Designing a minibinder against an ArsR-family regulator

A histidine, with a ring able both to pack and to hydrogen-bond, was the most distinctive residue of the site considered here. It lay among polar and aliphatic neighbours on a helix of the target, an ArsR-family transcription regulator from Lactobacillaceae.

The target sequence: MENEMDHEMIVKRLAELMPPTDELSRITAIFKALGDPTRARIIYALAVSKLSVGELATGLALTQSNVSHQLTVLKQLKLVVGTRNGRNVHYQLADKHIISIFQQVAAHAEEADN

The starting binder, 65 residues in three helices: MTEAEQLVELILEVARDMMSPGESEEDYKKKAMSIAENNIEIAEKPKDKALFRRVKALVRERLNQ

Computed backbone of the complex, before any changes:
């Protein structure tokens, strides 16, 4: 009886704490997108300054078509926003949380080496 | 593989990565077409917009088997 009640409490608590399935799917899609080296380099560049497709391509030595595709992915996941500035759209990170993810992972990696 | 064919594969792969449990094959097709269309808008050079128009047509063809 007591062991059965303990198991029931644990199961109930997990169900209450687990994010809804659609929220988990959004989270994992973001991590999959951030795991791409090219998208990561774009995010680091945008943490420094607002940049256009052309500026990112030049600065990162990538083709404009590749940068455009990567920005499409990031924009669809709401990780970047674009604002028109003259003839070109300039992109920036949607908020401060995005670069903080990389900073936390980098900090973890440094600790694990020790 | 041509550049257009490579971009088709990247779009289809990303659309798969964005799928949630319970979403249908129709939802997958909508995601892939949305990415293909948005690539055209985001591209700056006419040459790259033309490339992405070809890519969009290829994605549509692939999805309609």
């Amino acid at each position: 009886m007591e062991n059965e009640m303990d198991h029931e409490m644990i199961v109930k608590r997990l169900a209450e704490l687990m994010p809804p399935t659609d929220e988990l799917s959004r989270i994992t899609a973001i991590f999959k997108a951030l795991g791409d080296p090219t998208r990561a380099r774009i995010i680091y560049a945008l943490a420094v300054s607002k940049l256009s497709v052309g500026e990112l391509a030049t600065g990162l030595a990538l083709t404009q078509s590749n940068v455009s595709h990567q920005l499409t992915v990031l924009k669809q996941l709401k990780l970047v926003v674009g604002t028109r500035n003259g003839r070109n759209v300039h992109y920036q990170l949607a908020d401060k949380h995005i670069i903080s993810i990389f900073q936390q992972v980098a900090a973890h990696a440094e600790e694990a080496d020790n | 593989m041509t550049e257009a064919e490579q971009l088709v594969e990247l779009i289809l792969e990303v659309a798969r990565d964005m799928m949630s449990p319970g979403e249908s094959e129709e939802d997958y097709k909508k995601k892939a077409m949305s990415i293909a269309e948005n690539n055209i808008e985001i591209a700056e050079k006419p040459k790259d917009k033309a490339l992405f128009r070809r890519v969009k047509a290829l994605v549509r063809e692939r999805l309609n088997q």

All structures and effects came from computation, and none from experiment. Each round made replacements in the binder and compared the variant with the incumbent, the best design up to then.

Round 1. Predicted binding strength for S20→L was lower than for the incumbent. In the loop after the binder's first helix, serine had only grazed target S25. Leucine lay against target R26, and binder P21 gained a contact with target D22. These added contacts did not explain the decline, and the starting design stayed.

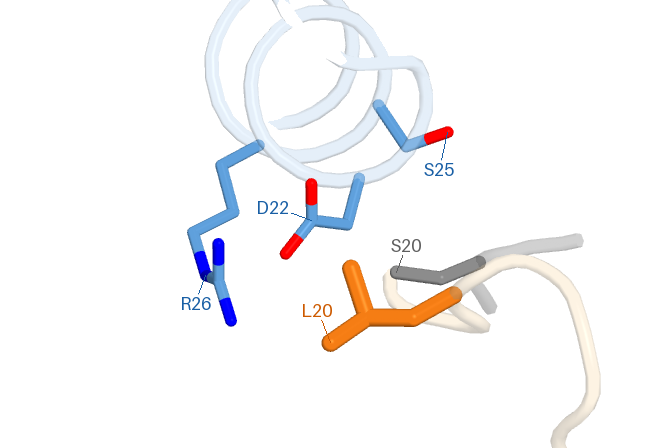
S20→L beside target D22, S25 and R26, with the old side chain gray, the new one orange and the target's residues blue. Each close-up shows one of several predicted models, with close polar atoms joined by dashes; the text counts only contacts that most of the models share.

Round 2. The E44→D variant was modelled to bind far less strongly than the incumbent, with no reliable placement on the target. From the loop between the second and third helices, glutamate had rested on target V53 and hydrogen-bonded to the backbone of V53 and G54. Aspartate kept the charge but was one carbon shorter, so it probably could not reach those groups.

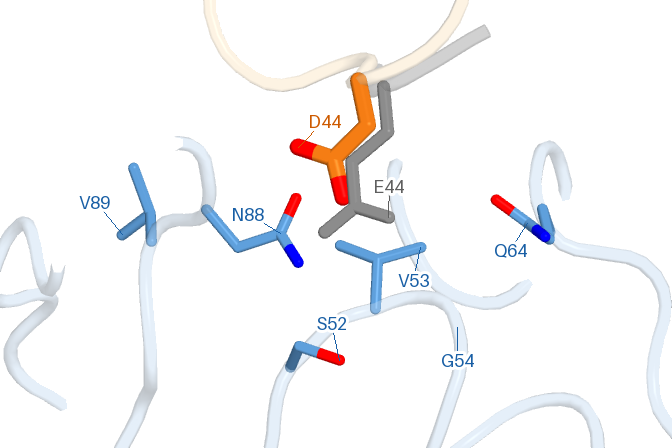
E44→D near target V53, G54 and Q64.

Round 3. The prediction for P21→A/N39→L was a large setback, leaving the binding mode uncertain. Binder P21, in the first loop, had touched target T21, while N39, on the second helix, had packed against and hydrogen-bonded to target H69 and T72. Leucine's side chain could not form those bonds, and alanine lacked proline's rigidity. Either might have been responsible.

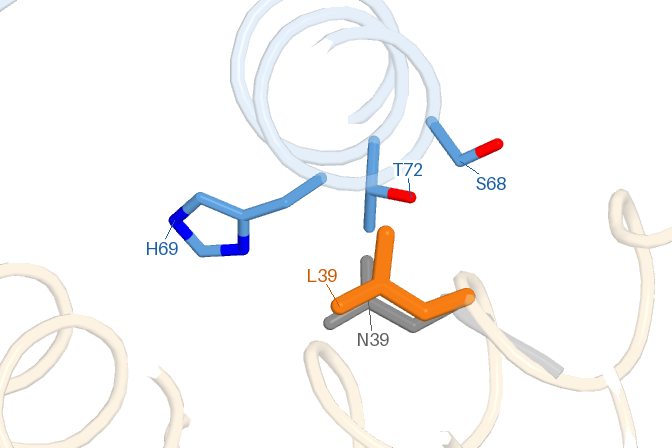
N39→L, laid onto the incumbent's pose, with target S68, H69 and T72.

Round 4. The computed consequence of N38→D was roughly preserved binding. On the second helix, asparagine had merely brushed target T72 and Q76. Aspartate hydrogen-bonded to Q76, as did binder S34, but binder M18 lost its packing there. Gain and loss may have cancelled, and the replacement was not kept.

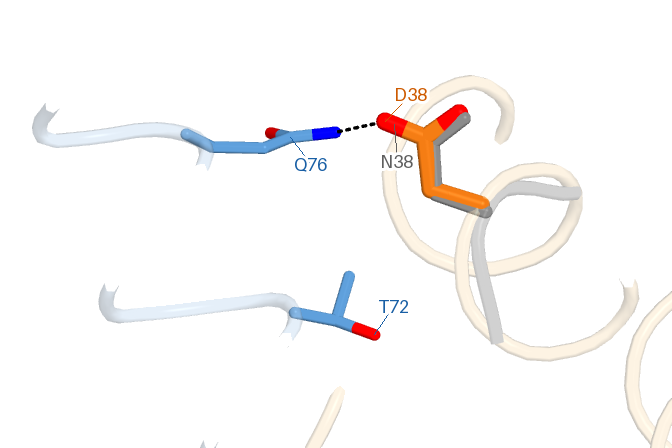
N38→D beside target T72 and Q76.

Round 5. Given A43→V/F52→L, the variant was expected to fall far short of the incumbent, and no convincing complex emerged. Binder A43, in the second loop, had lightly touched target S68, and F52, on the third helix, had lain against target S65 and S68. Branched valine might have crowded the loop, or leucine might have covered too little surface; this round could not separate them.

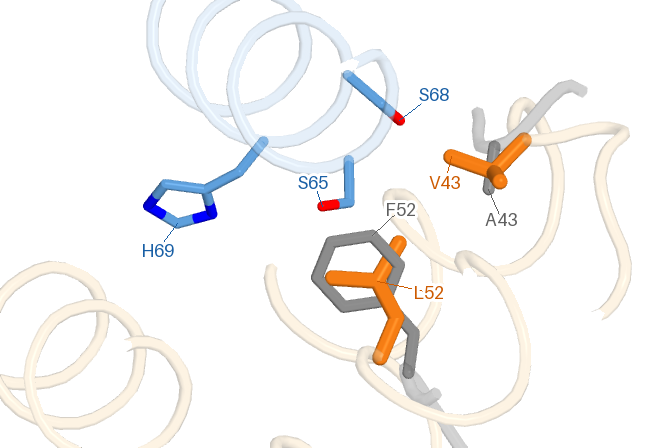
A43→V/F52→L with target S65, S68 and H69.

Round 6. Where M18→S was made, predicted affinity dropped steeply and the binder had no dependable position. Methionine had extended from the first helix onto target Q76 and L77. Small, polar serine presumably left this partly hydrophobic patch uncovered.

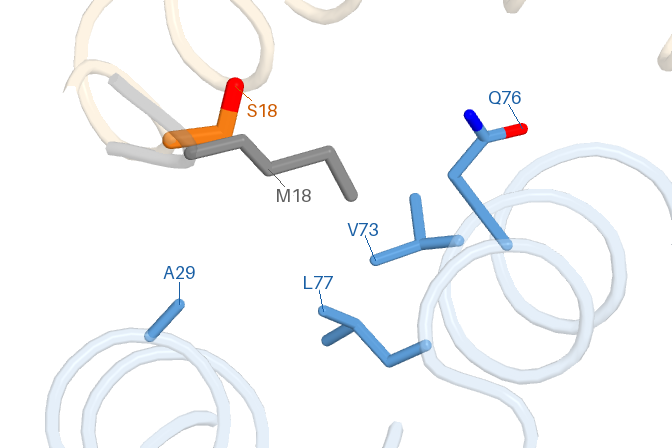
M18→S among target A29, V73, Q76 and L77.

Round 7. Predicted binding strength for S20→L/F52→L was higher than for the incumbent. Binder L20 again met target R26, and L52 kept phenylalanine's contact with target S65 but not with S68. Binder E3 moved its hydrogen bond from target S65 to T63, and I11 reached target H69, while M18 and N39 lost packing against target Q76 and T72, respectively. Since S20→L alone had fared worse, F52→L made the difference, at least alongside L20, perhaps by letting the helices settle closer. That also cast suspicion on A43→V in round 5. Both replacements were carried forward.

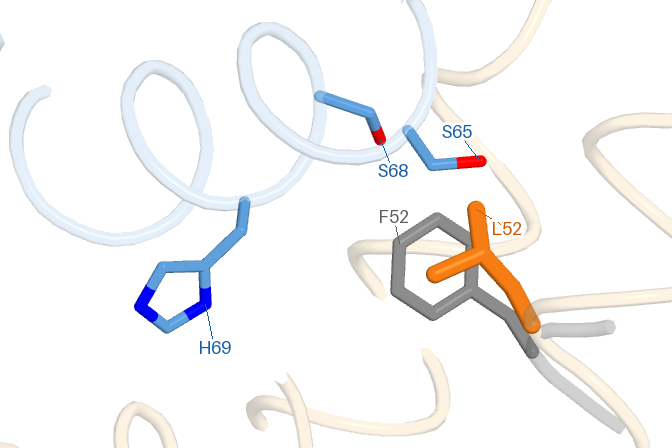
F52→L with target S65, S68 and H69.

Round 8. The D48→A variant was modelled to bind more strongly than the incumbent. On the third helix, aspartate had hydrogen-bonded to target S65, whereas alanine only skimmed Q64 and S65. The backbones of binder E44 and K45 now bonded to target Q64, and binder D17 formed a salt bridge with target K32, although the I11 contact with target H69 and the E44 bond to target V53 disappeared. A smaller, uncharged residue apparently let the neighbouring loop approach more closely. This variant became the incumbent.

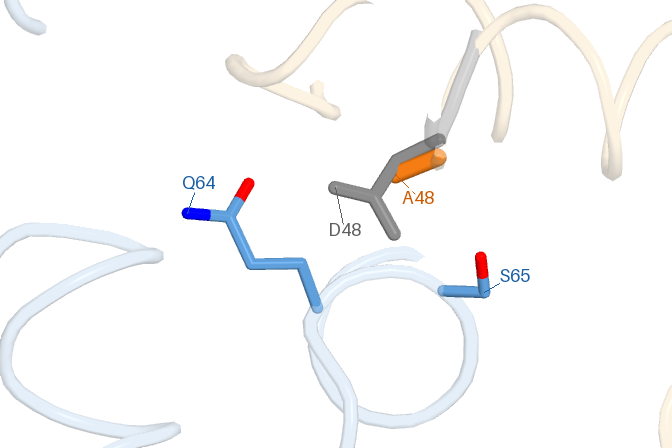
D48→A beside target Q64 and S65.

Round 9. The prediction for N38→D, on this newer background, was an approximately neutral change. Aspartate retained asparagine's packing against target T72 and added a hydrogen bond to Q76. That bond may only have repaid the cost of drawing a charge away from water. The incumbent kept N38.

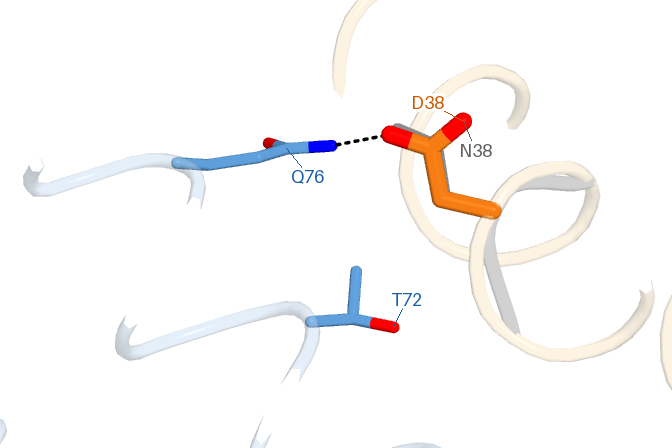
N38→D with target T72 and Q76.

Round 10. The computed consequence of I42→F was greatly weakened binding, without a trustworthy docked arrangement. Isoleucine, on the second helix, had nestled among target S68, L71 and T72. Phenylalanine was also hydrophobic, but its broad, rigid ring was probably too large for that space.

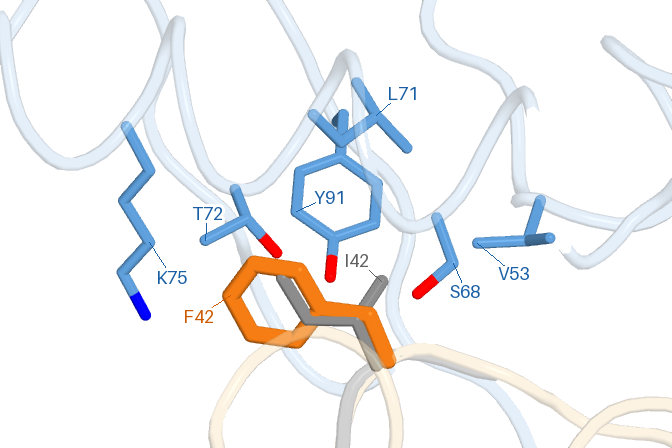
I42→F among target S68, L71 and T72.

Round 11. Given N39→Q, the variant was expected to trail the incumbent by a wide margin, and its placement became uncertain. Asparagine had packed against target H69 and hydrogen-bonded to H69 and T72, with its backbone bonded to target S68. Glutamine offered the same amide one carbon farther out. Together with round 3, this suggested that both polarity and length mattered.

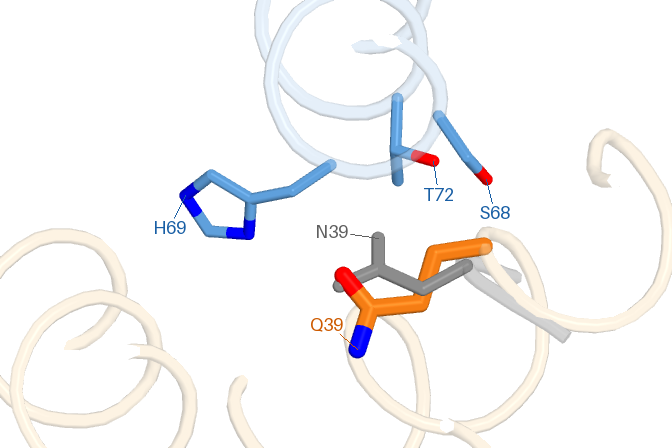
N39→Q with target S68, H69 and T72.

Round 12. Where L52→I was made, predicted affinity fell sharply. Isoleucine still touched target S65, as leucine had, and binder I11 regained target H69, so the contacts offered no explanation. Branching next to the backbone may have suited the third helix poorly.

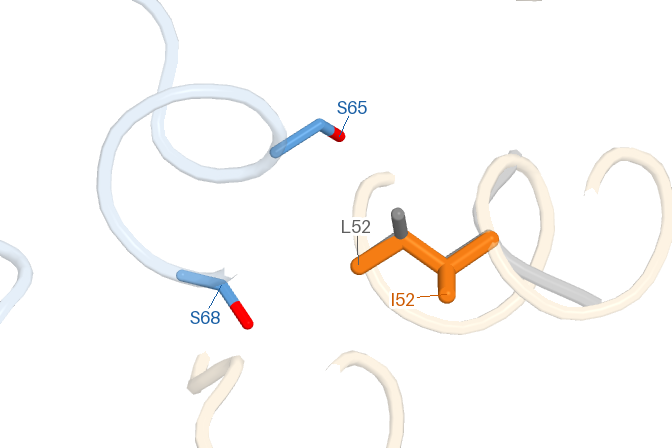
L52→I beside target S65 and S68.

Round 13. Predicted binding strength for L52→Y was far below the incumbent's, and no credible complex replaced the one in which leucine met target S65. Phenylalanine had been accommodated here in the starting design, so the ring alone was an unlikely cause. The added hydroxyl may have lacked room or a partner.

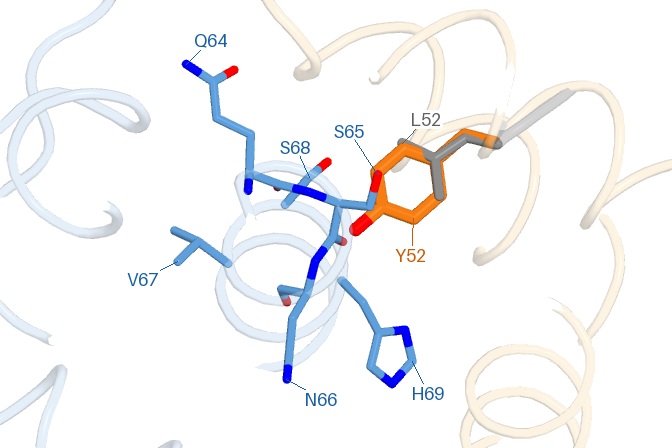
L52→Y, laid onto the incumbent's pose, near target S65, S68 and H69.

Round 14. The E3→F/E44→Q variant was modelled to bind much less strongly than the incumbent, with no settled orientation. Binder E3, early in the first helix, had packed against and hydrogen-bonded to target T63. Binder E44 had touched target V53, bonded to the backbone of G54, and used its own backbone to hold Q64. Phenylalanine removed a hydrogen-bonding group, and glutamine removed a charge well suited to backbone amides, but their separate effects remained unknown.

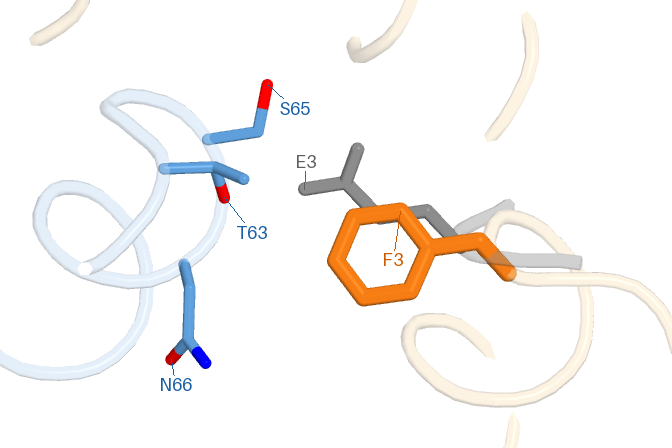
E3→F, laid onto the incumbent's pose, with target T63, S65 and N66.

Round 15. The prediction for A48→L was a large setback, with the binder no longer reliably docked. Alanine had sat just in contact with target Q64 and S65, and leucine probably wedged the surfaces apart. Since alanine had also outdone aspartate, small size seemed to matter more than hydrophobicity.

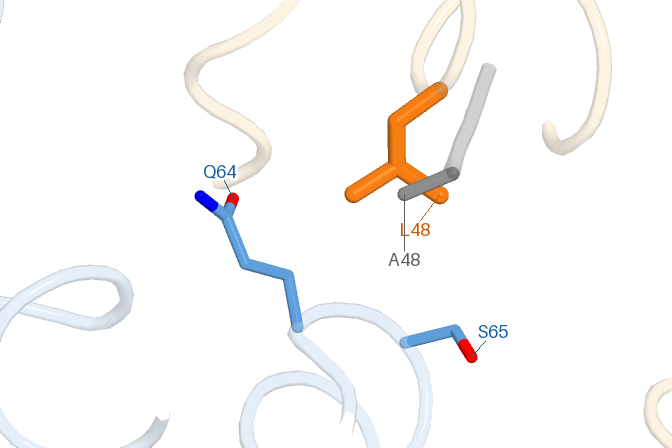
A48→L beside target Q64 and S65.

Round 16. The computed consequence of L10→S was strengthened binding. On the first helix, leucine had simply packed against target H69. Serine kept that contact and added a hydrogen bond, while binder I11 returned to H69 and A48 settled against target Q64. A small hydroxyl-bearing residue apparently suited the histidine's polar ring better, and the replacement was kept.

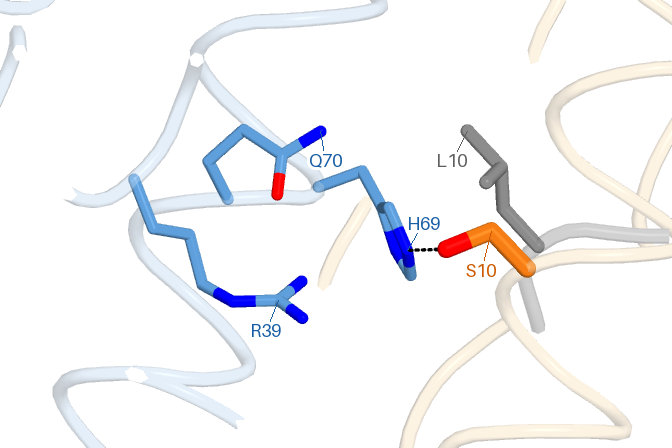
L10→S with target R39, H69 and Q70.

The best design overall carried L10→S/S20→L/D48→A/F52→L. It was predicted to bind far better than the start, with a confidently modelled interface.

Its sequence: MTEAEQLVESILEVARDMMLPGESEEDYKKKAMSIAENNIEIAEKPKAKALLRRVKALVRERLNQ

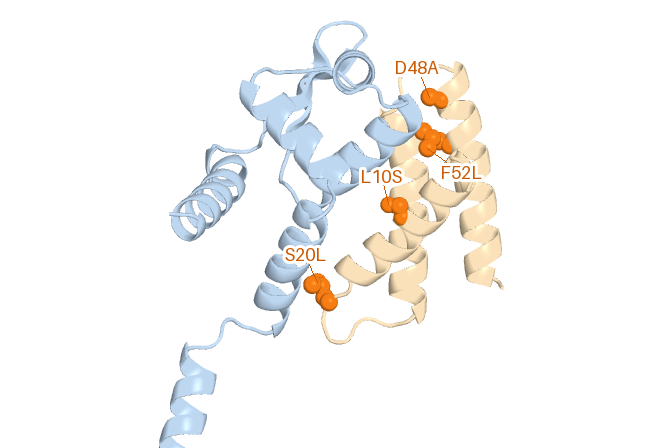
The final complex, target pale blue and binder pale orange, with the side chains that differ from the start as orange spheres.

What, then, did this target want? Around target H69, the predictions favored short hydrogen-bonding side chains, binder S10 and N39, with L7 and I11 packing alongside. They favored hydrophobic residues of fitting size nearby: binder M18 over target V73, Q76 and L77, and I42 among target S68, L71 and T72. Near target Q64 and S65, they preferred a small alanine at binder position 48 and leucine at 52, with the full reach of binder E44 to the backbone of target G54. Binder E3 and D17 supplied further polar contacts, though neither was tested alone, and L20 had no demonstrated benefit.

The predictions argued against lengthening N39, shortening E44, trading M18 for a small polar residue, adding bulk at 42 or 48, and placing isoleucine or tyrosine at 52. An extra hydrogen bond from position 38 brought no computed gain. Throughout, the models favored side chains of exact length and shape over a simple increase in contacts.